Interviewer: A glutamine on one target helix meets three binder side chains at once. The target is a putative phosphoesterase or phosphohydrolase, and the binder is a nanobody, numbered sequentially along its chain.

Target: MTPPIFFMSDTHFDSERTWTYSRRPFASVADMNQHMLKAINKLPKNSVLWHLGDWGKFEFVEAIRSDIQVQLVMGNWDEDAYKATGLSFEAWRDKLLGMGFAAVYEHPLVLPISNDESYWLCHKPSERNPGYFNLFGHIHRCMLAKANGLNVGVDQHFYAPISLDTVRFWRNAIENHYDEEVWME

Starting nanobody: EVQLVESGGGLVQPGGSLRLSCTTSTSISSFQIMGWYRQAPGKQRELVASIFSGGGKNYADSMKGRFTISRDNARNTVFLEMNNLTTEDTAVYYCNAFDLDGEDGAEDYWGQGTQVTVSS

Predicted structure:
């Protein structure tokens, strides 16, 4: 049985700066945290959640059901937090695993779904791989899509994870239904 | 059906303390999230604090350091310790529970509320 797969990024848990600068529509940072945590906790049993970086306060993973496998691909805020510790990456990763993350990836990677379907996972659009359809974050509300990729950041998706089926919907739309006016640089 | 009963509200002077309790009709270990909200007259209901099944907590900024949420699984009770109260804390306080596996899927349950009044 294949586990349900979901994507998100840029939660920035407990970040007053992000709540303010991204004009997130919550009455408080606590309301922002609560909304996103609840959305994650509603996922089907044994879901795999790919979080493409800028998690925020890492301890908030403790509020997520243990059957949800949270896979973190590091963003720039996560990298800054890691470097501030002075730890080796392995030691820092092990701390996050102890909090409840199922995996932590320092670099972009391929997510294979099947022989004919795979995705490049990265945090920054500049880290995209032209040989793949890309999933990324970082740019918040600036742009939902690129010609070869989809922004999975919560600011574009009602502050909730999106399903693999939603990703497939957008991939088809991007590859087959939109023209260059959407992709202008 | 799932019922949540709040207690421990009342009248207290500024600077005082109160402990709110919320007892559930079912095991609180079955709820993924429990918490406290409040509503003052003419205002929207706002989150005060929540506690997750794994022990993680989420507090509104103005409550950090003054309020503490905790749970007692054996007594099916969640508590809110409120210290250094001000008149701005006057509100009806509601207990909330989120059950992923409710009879109609994921459901929120609410108590009837308990009044907290901070006044000299």
């Amino acid at each position: 049985m294949t586990p349900p797969i979901f994507f998100m990024s840029d939660t920035h848990f407990d970040s007053e700066r992000t709540w303010t600068y991204s004009r997130r529509p919550f009455a408080s940072v606590a309301d922002m945290n609560q909304h996103m945590l609840k959305a994650i906790n509603k996922l089907p049993k044994n879901s795999v959640l790919w979080h493409l970086g800028d998690w925020g306060k890492f301890e908030f993973v403790e509020a997520i059901r243990s059957d949800i496998q949270v896979q973190l691909v590091m963003g720039n805020w996560d990298e800054d937090a890691y470097k501030a510790t002075g730890l080796s990456f392995e030691a820092w990763r092990d701390k996050l695993l102890g909090m409840g993350f199922a995996a932590v990836y320092e670099h972009p990677l391929v997510l294979p779904i099947s022989n004919d379907e795979s995705y490049w996972l990265c945090h920054k659009p500049s880290e995209r791989n032209p040989g793949y359809f890309n999933l990324f974050g970082h740019i918040h509300r600036c742009m939902l899509a690129k010609a070869n990729g989809l922004n999975v950041g919560v600011d574009q998706h009602f502050y909730a994870p999106i399903s693999l089926d939603t990703v497939r919907f957008w991939r088809n739309a991007i590859e087959n239904h939109y023209d260059e006016e959407v992709w202008m640089e | 059906e799932v019922q949540l009963v709040e207690s421990g509200g009342g009248l207290v002077q500024p600077g005082g303390s109160l402990r709110l309790s919320c007892t559930t009709s079912t095991s609180i270990s079955s709820f993924q999230i429990m918490g406290w909200y409040r509503q003052a007259p003419g205002k929207q209901r706002e989150l005060v604090a929540s506690i997750f099944s794994g022990g993680g907590k989420n507090y509104a900024d103005s409550m950090k350091g003054r309020f503490t949420i905790s749970r007692d699984n054996a007594r099916n009770t969640v508590f809110l310790e409120m210290n250094n109260l001000t008149t701005e804390d006057t509100a009806v306080y509601y207990c909330n529970a989120f059950d992923l596996d409710g009879e109609d899927g994921a459901e929120d349950y609410w108590g009837q509320g308990t009044q907290v009044t901070v006044s000299s």

How do they meet?

Designer: The structures are modeled, so every binding effect here is a prediction, not a measurement. That glutamine, target Q34, touches binder L47, S50 and N58. Nearby, binder F52 rests on target L37 and A63, while CDR3 reaches target K38, K42 and R65.

Interviewer: Binder D101, in CDR3, makes no lasting target contact. Would D101E disrupt binding?

Designer: No, predicted binding looks undisturbed, and the start remains the parent, the design each edit builds on. The longer acid finds no steady partner either.

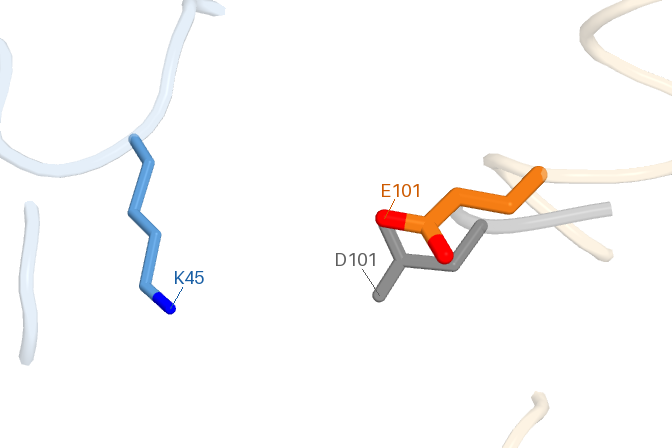
D101E near target K45, with the old side chain gray, the new one orange and target residues blue. The close-ups each come from a single predicted structure, whose polar contacts are dashed; some don't hold up in repeat predictions, and the text doesn't count them.

Interviewer: In CDR2, N58 hydrogen-bonds to target N33, Q34 and the A30 backbone, and touches A30 and F60. Is the binder improved by N58S?

Designer: It appears not; predicted binding worsens sharply. The mutant has no reliable placement, probably because serine is too short to span those partners.

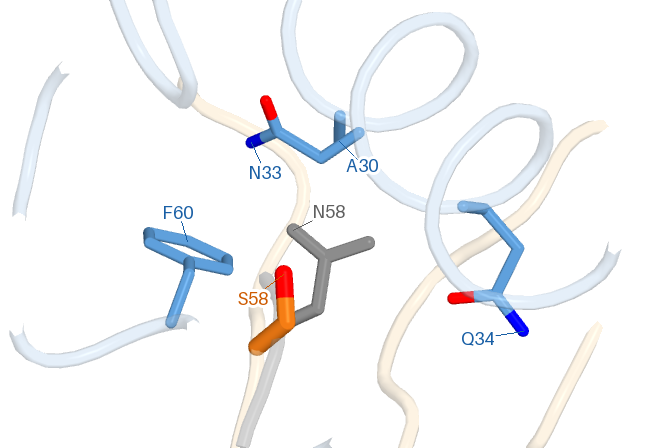
N58S laid onto the parent's pose, with target A30, N33, Q34 and F60.

Interviewer: F52, also in CDR2, lies against target L37 and A63. How does F52Y compare with the parent?

Designer: It is predicted to bind about as well, so F52 stays. Tyrosine keeps the packing and hydrogen-bonds to target Q34, as does binder Y37, but N58 loses its bond there. The changes may cancel.

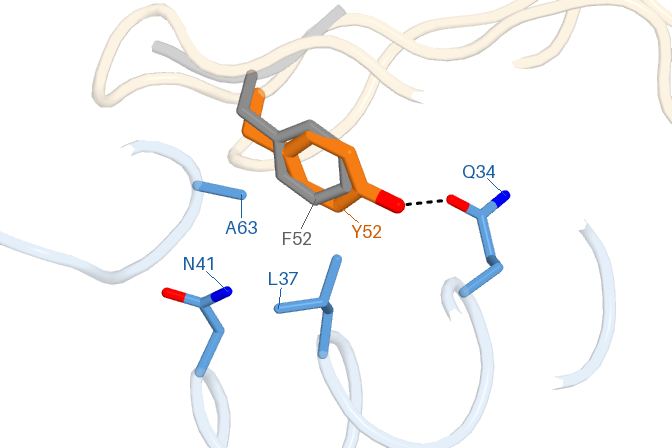
F52Y with target Q34, L37, N41 and A63.

Interviewer: G56 in CDR2 only grazes target E62. Does G56F weaken or strengthen the grip?

Designer: It strengthens the predicted grip, and this mutant becomes the parent. The ring lies across target E59, F60, E62 and A63, and binder L47 gains a backbone hydrogen bond to target D31. The added packing likely outweighs N58 losing target N33 and F60, and some like charges drawing closer.

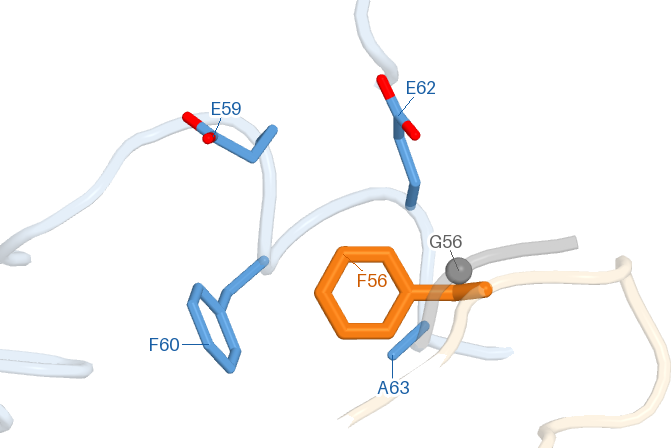
G56F with target E59, F60, E62 and A63.

Interviewer: Would F52D, replacing the ring on target L37 and A63, disrupt binding?

Designer: Yes, severely in the prediction, with no convincing complex. Aspartate presumably removes the packing and puts a charge against a nonpolar patch.

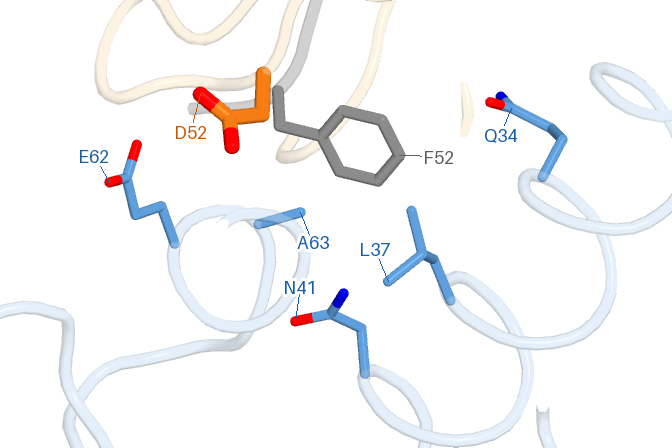
F52D laid onto the parent's pose, with target Q34, L37, N41, E62 and A63.

Interviewer: Binder F56 covers target E59, F60, E62 and A63. Is F56I an improvement?

Designer: It appears not; modeled binding is far worse. Isoleucine reaches only F60 and E62, and among other shifts, binder L47 and N58 lose hydrogen bonds to target D31 and Q34. A branched side chain seems unable to replace the broad ring.

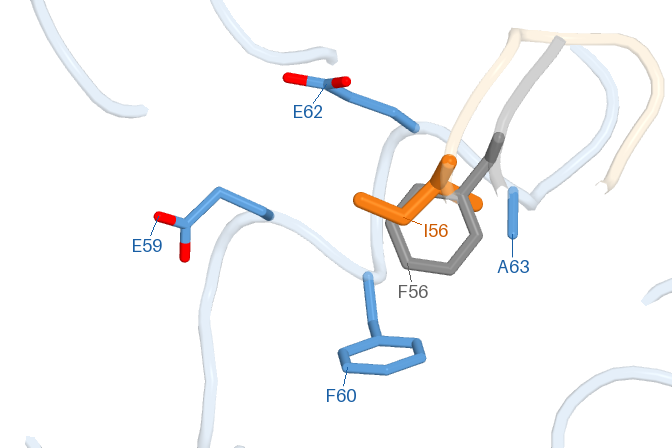
F56I with target E59, F60, E62 and A63.

Interviewer: I33 in CDR1 leans on target K38. Describe how I33V binds compared with the parent.

Designer: It is predicted to bind more tightly, and the edit is kept. Valine only brushes target Q34 and K38, but binder Q32 now meets target N41 and N58 regains its bond to target N33, although L100 leaves target R65. Less bulk may let the neighbors settle.

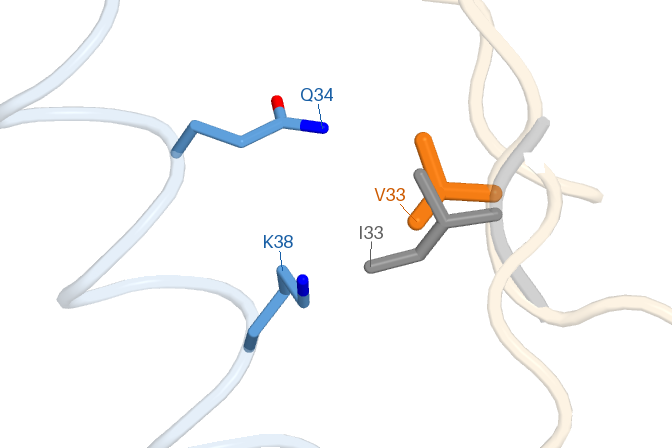
I33V with target Q34 and K38.

Interviewer: Does F52L, at the contact with target L37 and A63, weaken or strengthen the grip?

Designer: It greatly weakens the predicted grip, leaving no trustworthy pose. Leucine is nonpolar too, so the ring's size or flatness probably matters.

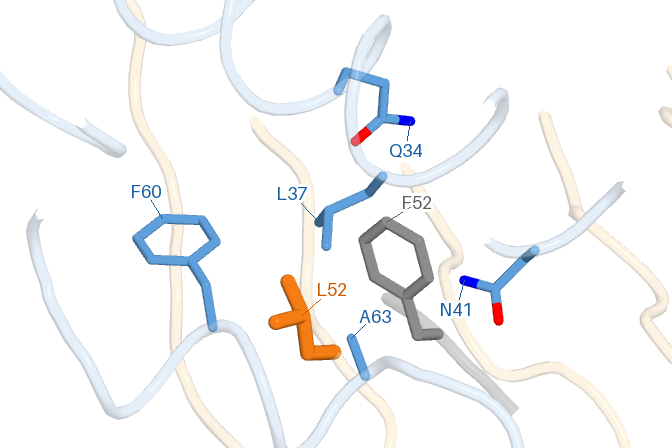
F52L with target Q34, L37, N41, F60 and A63.

Interviewer: D108 in CDR3 forms a salt bridge with target K38. Would D108N disrupt binding?

Designer: Yes, computed binding suffers badly, and the mutant's placement becomes uncertain. Asparagine has nearly the same shape, which points to the charge as what counts.

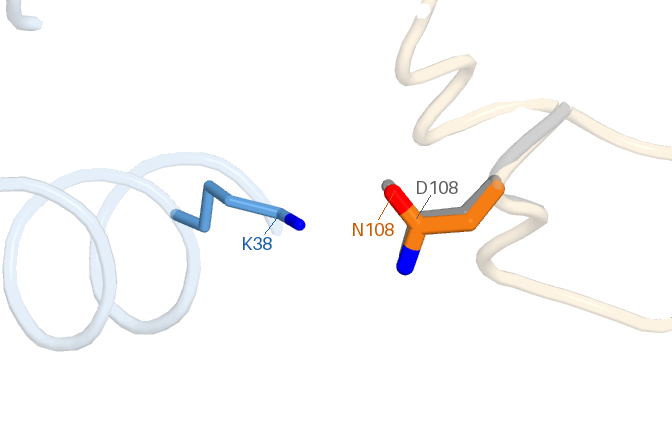
D108N laid onto the parent's pose, with target K38.

Interviewer: Binder V33 just skims target Q34 and K38. Is the binder improved by V33N?

Designer: It appears not; predicted binding hardly changes, so valine stays. The asparagine hydrogen-bonds to target Q34, perhaps only repaying the cost of taking an amide out of water.

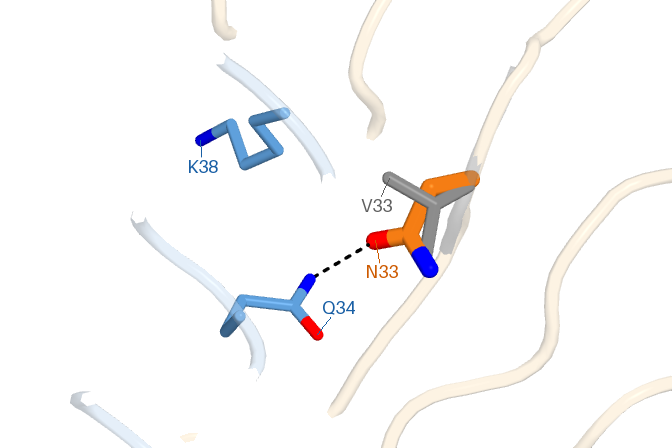
V33N with target Q34 and K38.

Interviewer: Q32 in CDR1 touches target N41 and hydrogen-bonds to the A63 backbone. How does Q32N compare?

Designer: It is expected to bind more tightly and becomes the parent. The shorter amide trades the A63 bond for one to N41. Binder F52 adds contact with target Q34, and L100 with target N41, suggesting a snugger fit along the helix.

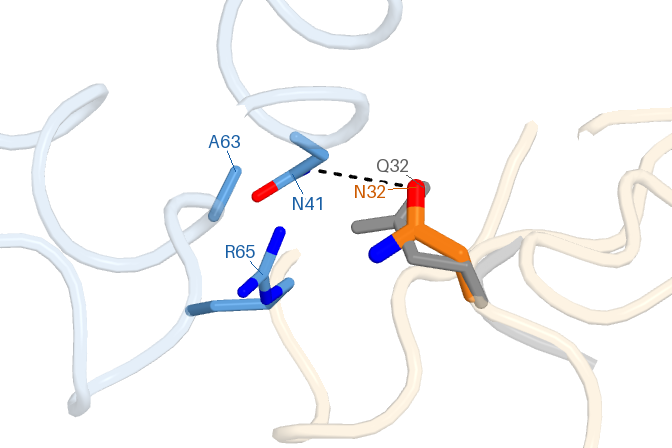
Q32N with target N41, A63 and R65.

Interviewer: F56Y adds a hydroxyl to the ring on target E59, F60, E62 and A63. Is the grip weaker or stronger?

Designer: Much weaker, by prediction. All those ring contacts persist, while binder N58 loses its bond to target N33. The hydroxyl may be awkward to accommodate, but the contacts don't fully explain so large a drop.

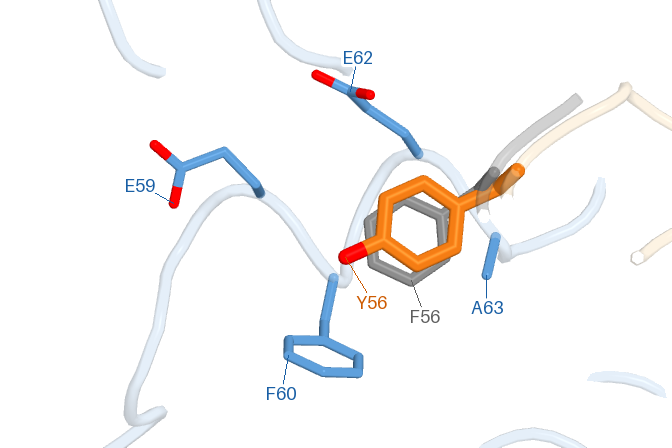
F56Y with target E59, F60, E62 and A63.

Interviewer: In this parent, L100 in CDR3 sits against target N41, K42 and R65. Would L100W disrupt binding?

Designer: Yes, predicted binding falls steeply. Tryptophan misses K42, binder N32 loses target N41, and F52 loses target Q34. The bulky ring may push its neighbors off the helix.

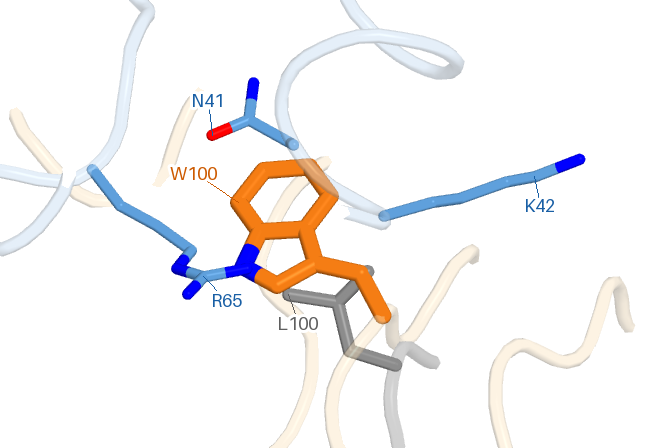
L100W with target N41, K42 and R65.

Interviewer: Is the binder improved by F56D, where the ring spans target E59, F60, E62 and A63?

Designer: It appears not; modeled binding worsens greatly, and no dependable pose emerges. Aspartate likely gives up the packing and repels the two glutamates.

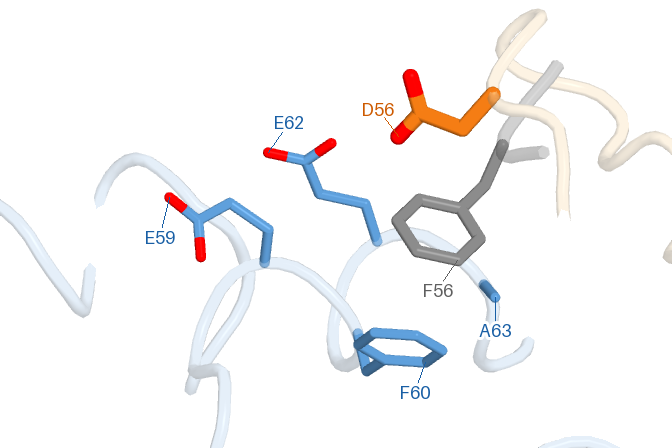
F56D with target E59, F60, E62 and A63.

Interviewer: Binder N32 touches and hydrogen-bonds to target N41. How does N32G bind compared with the parent?

Designer: Far more weakly in the prediction. Glycine holds no steady contact, and binder L100 slips off target K42. The missing amide and a looser loop could both contribute.

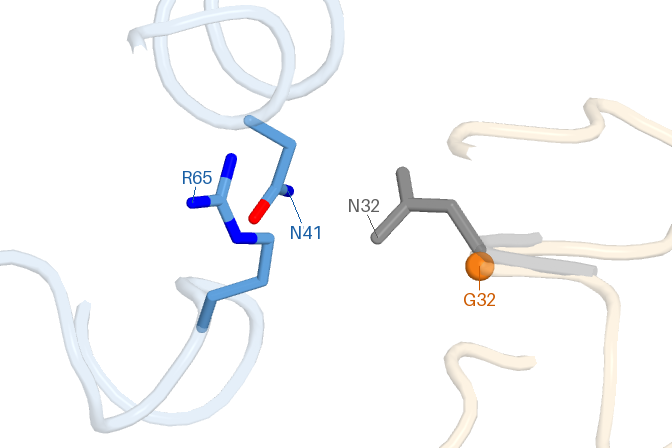
N32G with target N41 and R65.

Interviewer: Binder F52 now touches target Q34 as well as L37 and A63. Does F52L weaken or strengthen this parent's grip?

Designer: It weakens the predicted grip drastically, again with no credible pose. The apparent need for a ring persists with N32 in place.

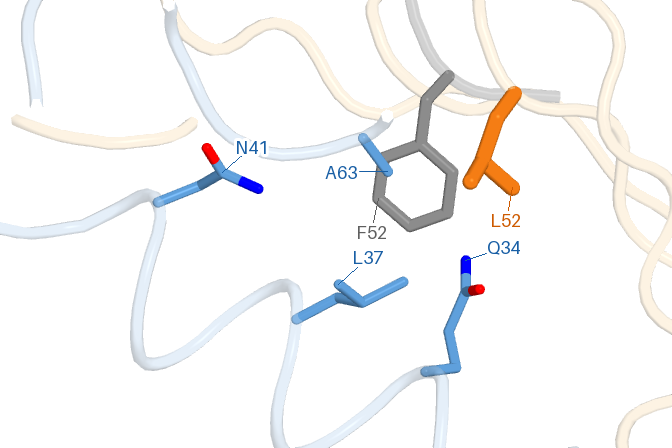
F52L with target Q34, L37, N41 and A63.

Interviewer: Which design is best overall?

Designer: Q32N/I33V/G56F, which has a confidently modeled interface and is predicted to bind far better than the start.

Its sequence: EVQLVESGGGLVQPGGSLRLSCTTSTSISSFNVMGWYRQAPGKQRELVASIFSGGFKNYADSMKGRFTISRDNARNTVFLEMNNLTTEDTAVYYCNAFDLDGEDGAEDYWGQGTQVTVSS

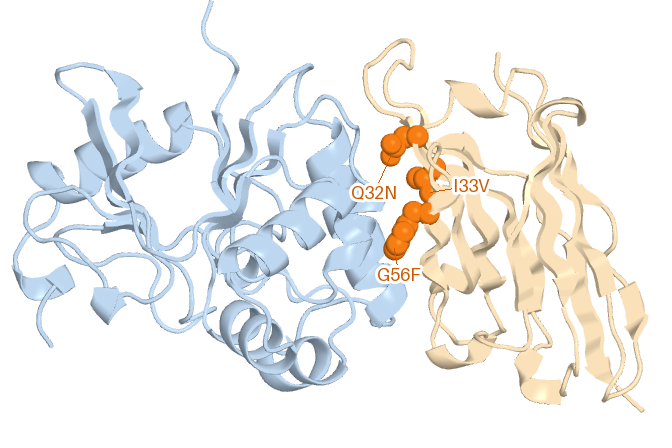
The final complex, with the target pale blue, the binder pale orange and the Q32N/I33V/G56F side chains as orange spheres.

Interviewer: What does this target want from a binder?

Designer: The predictions favor two aromatic rings in CDR2: phenylalanine or tyrosine at 52, over target L37 and A63, and phenylalanine at 56, across target E59, F60, E62 and A63. They also favor asparagine at 58 for target A30, N33 and Q34, asparagine at 32 for target N41, and aspartate at 108 for target K38. Binder position 33 does best with something compact, valine or asparagine, while 101 accepts either acid.

They argue against leucine or aspartate at 52, and isoleucine, tyrosine or aspartate at 56. They also disfavor trimming the amides to serine at 58 or glycine at 32, neutralizing 108, or enlarging L100 to tryptophan. A new hydrogen bond to target Q34, from either 52 or 33, brings no predicted gain.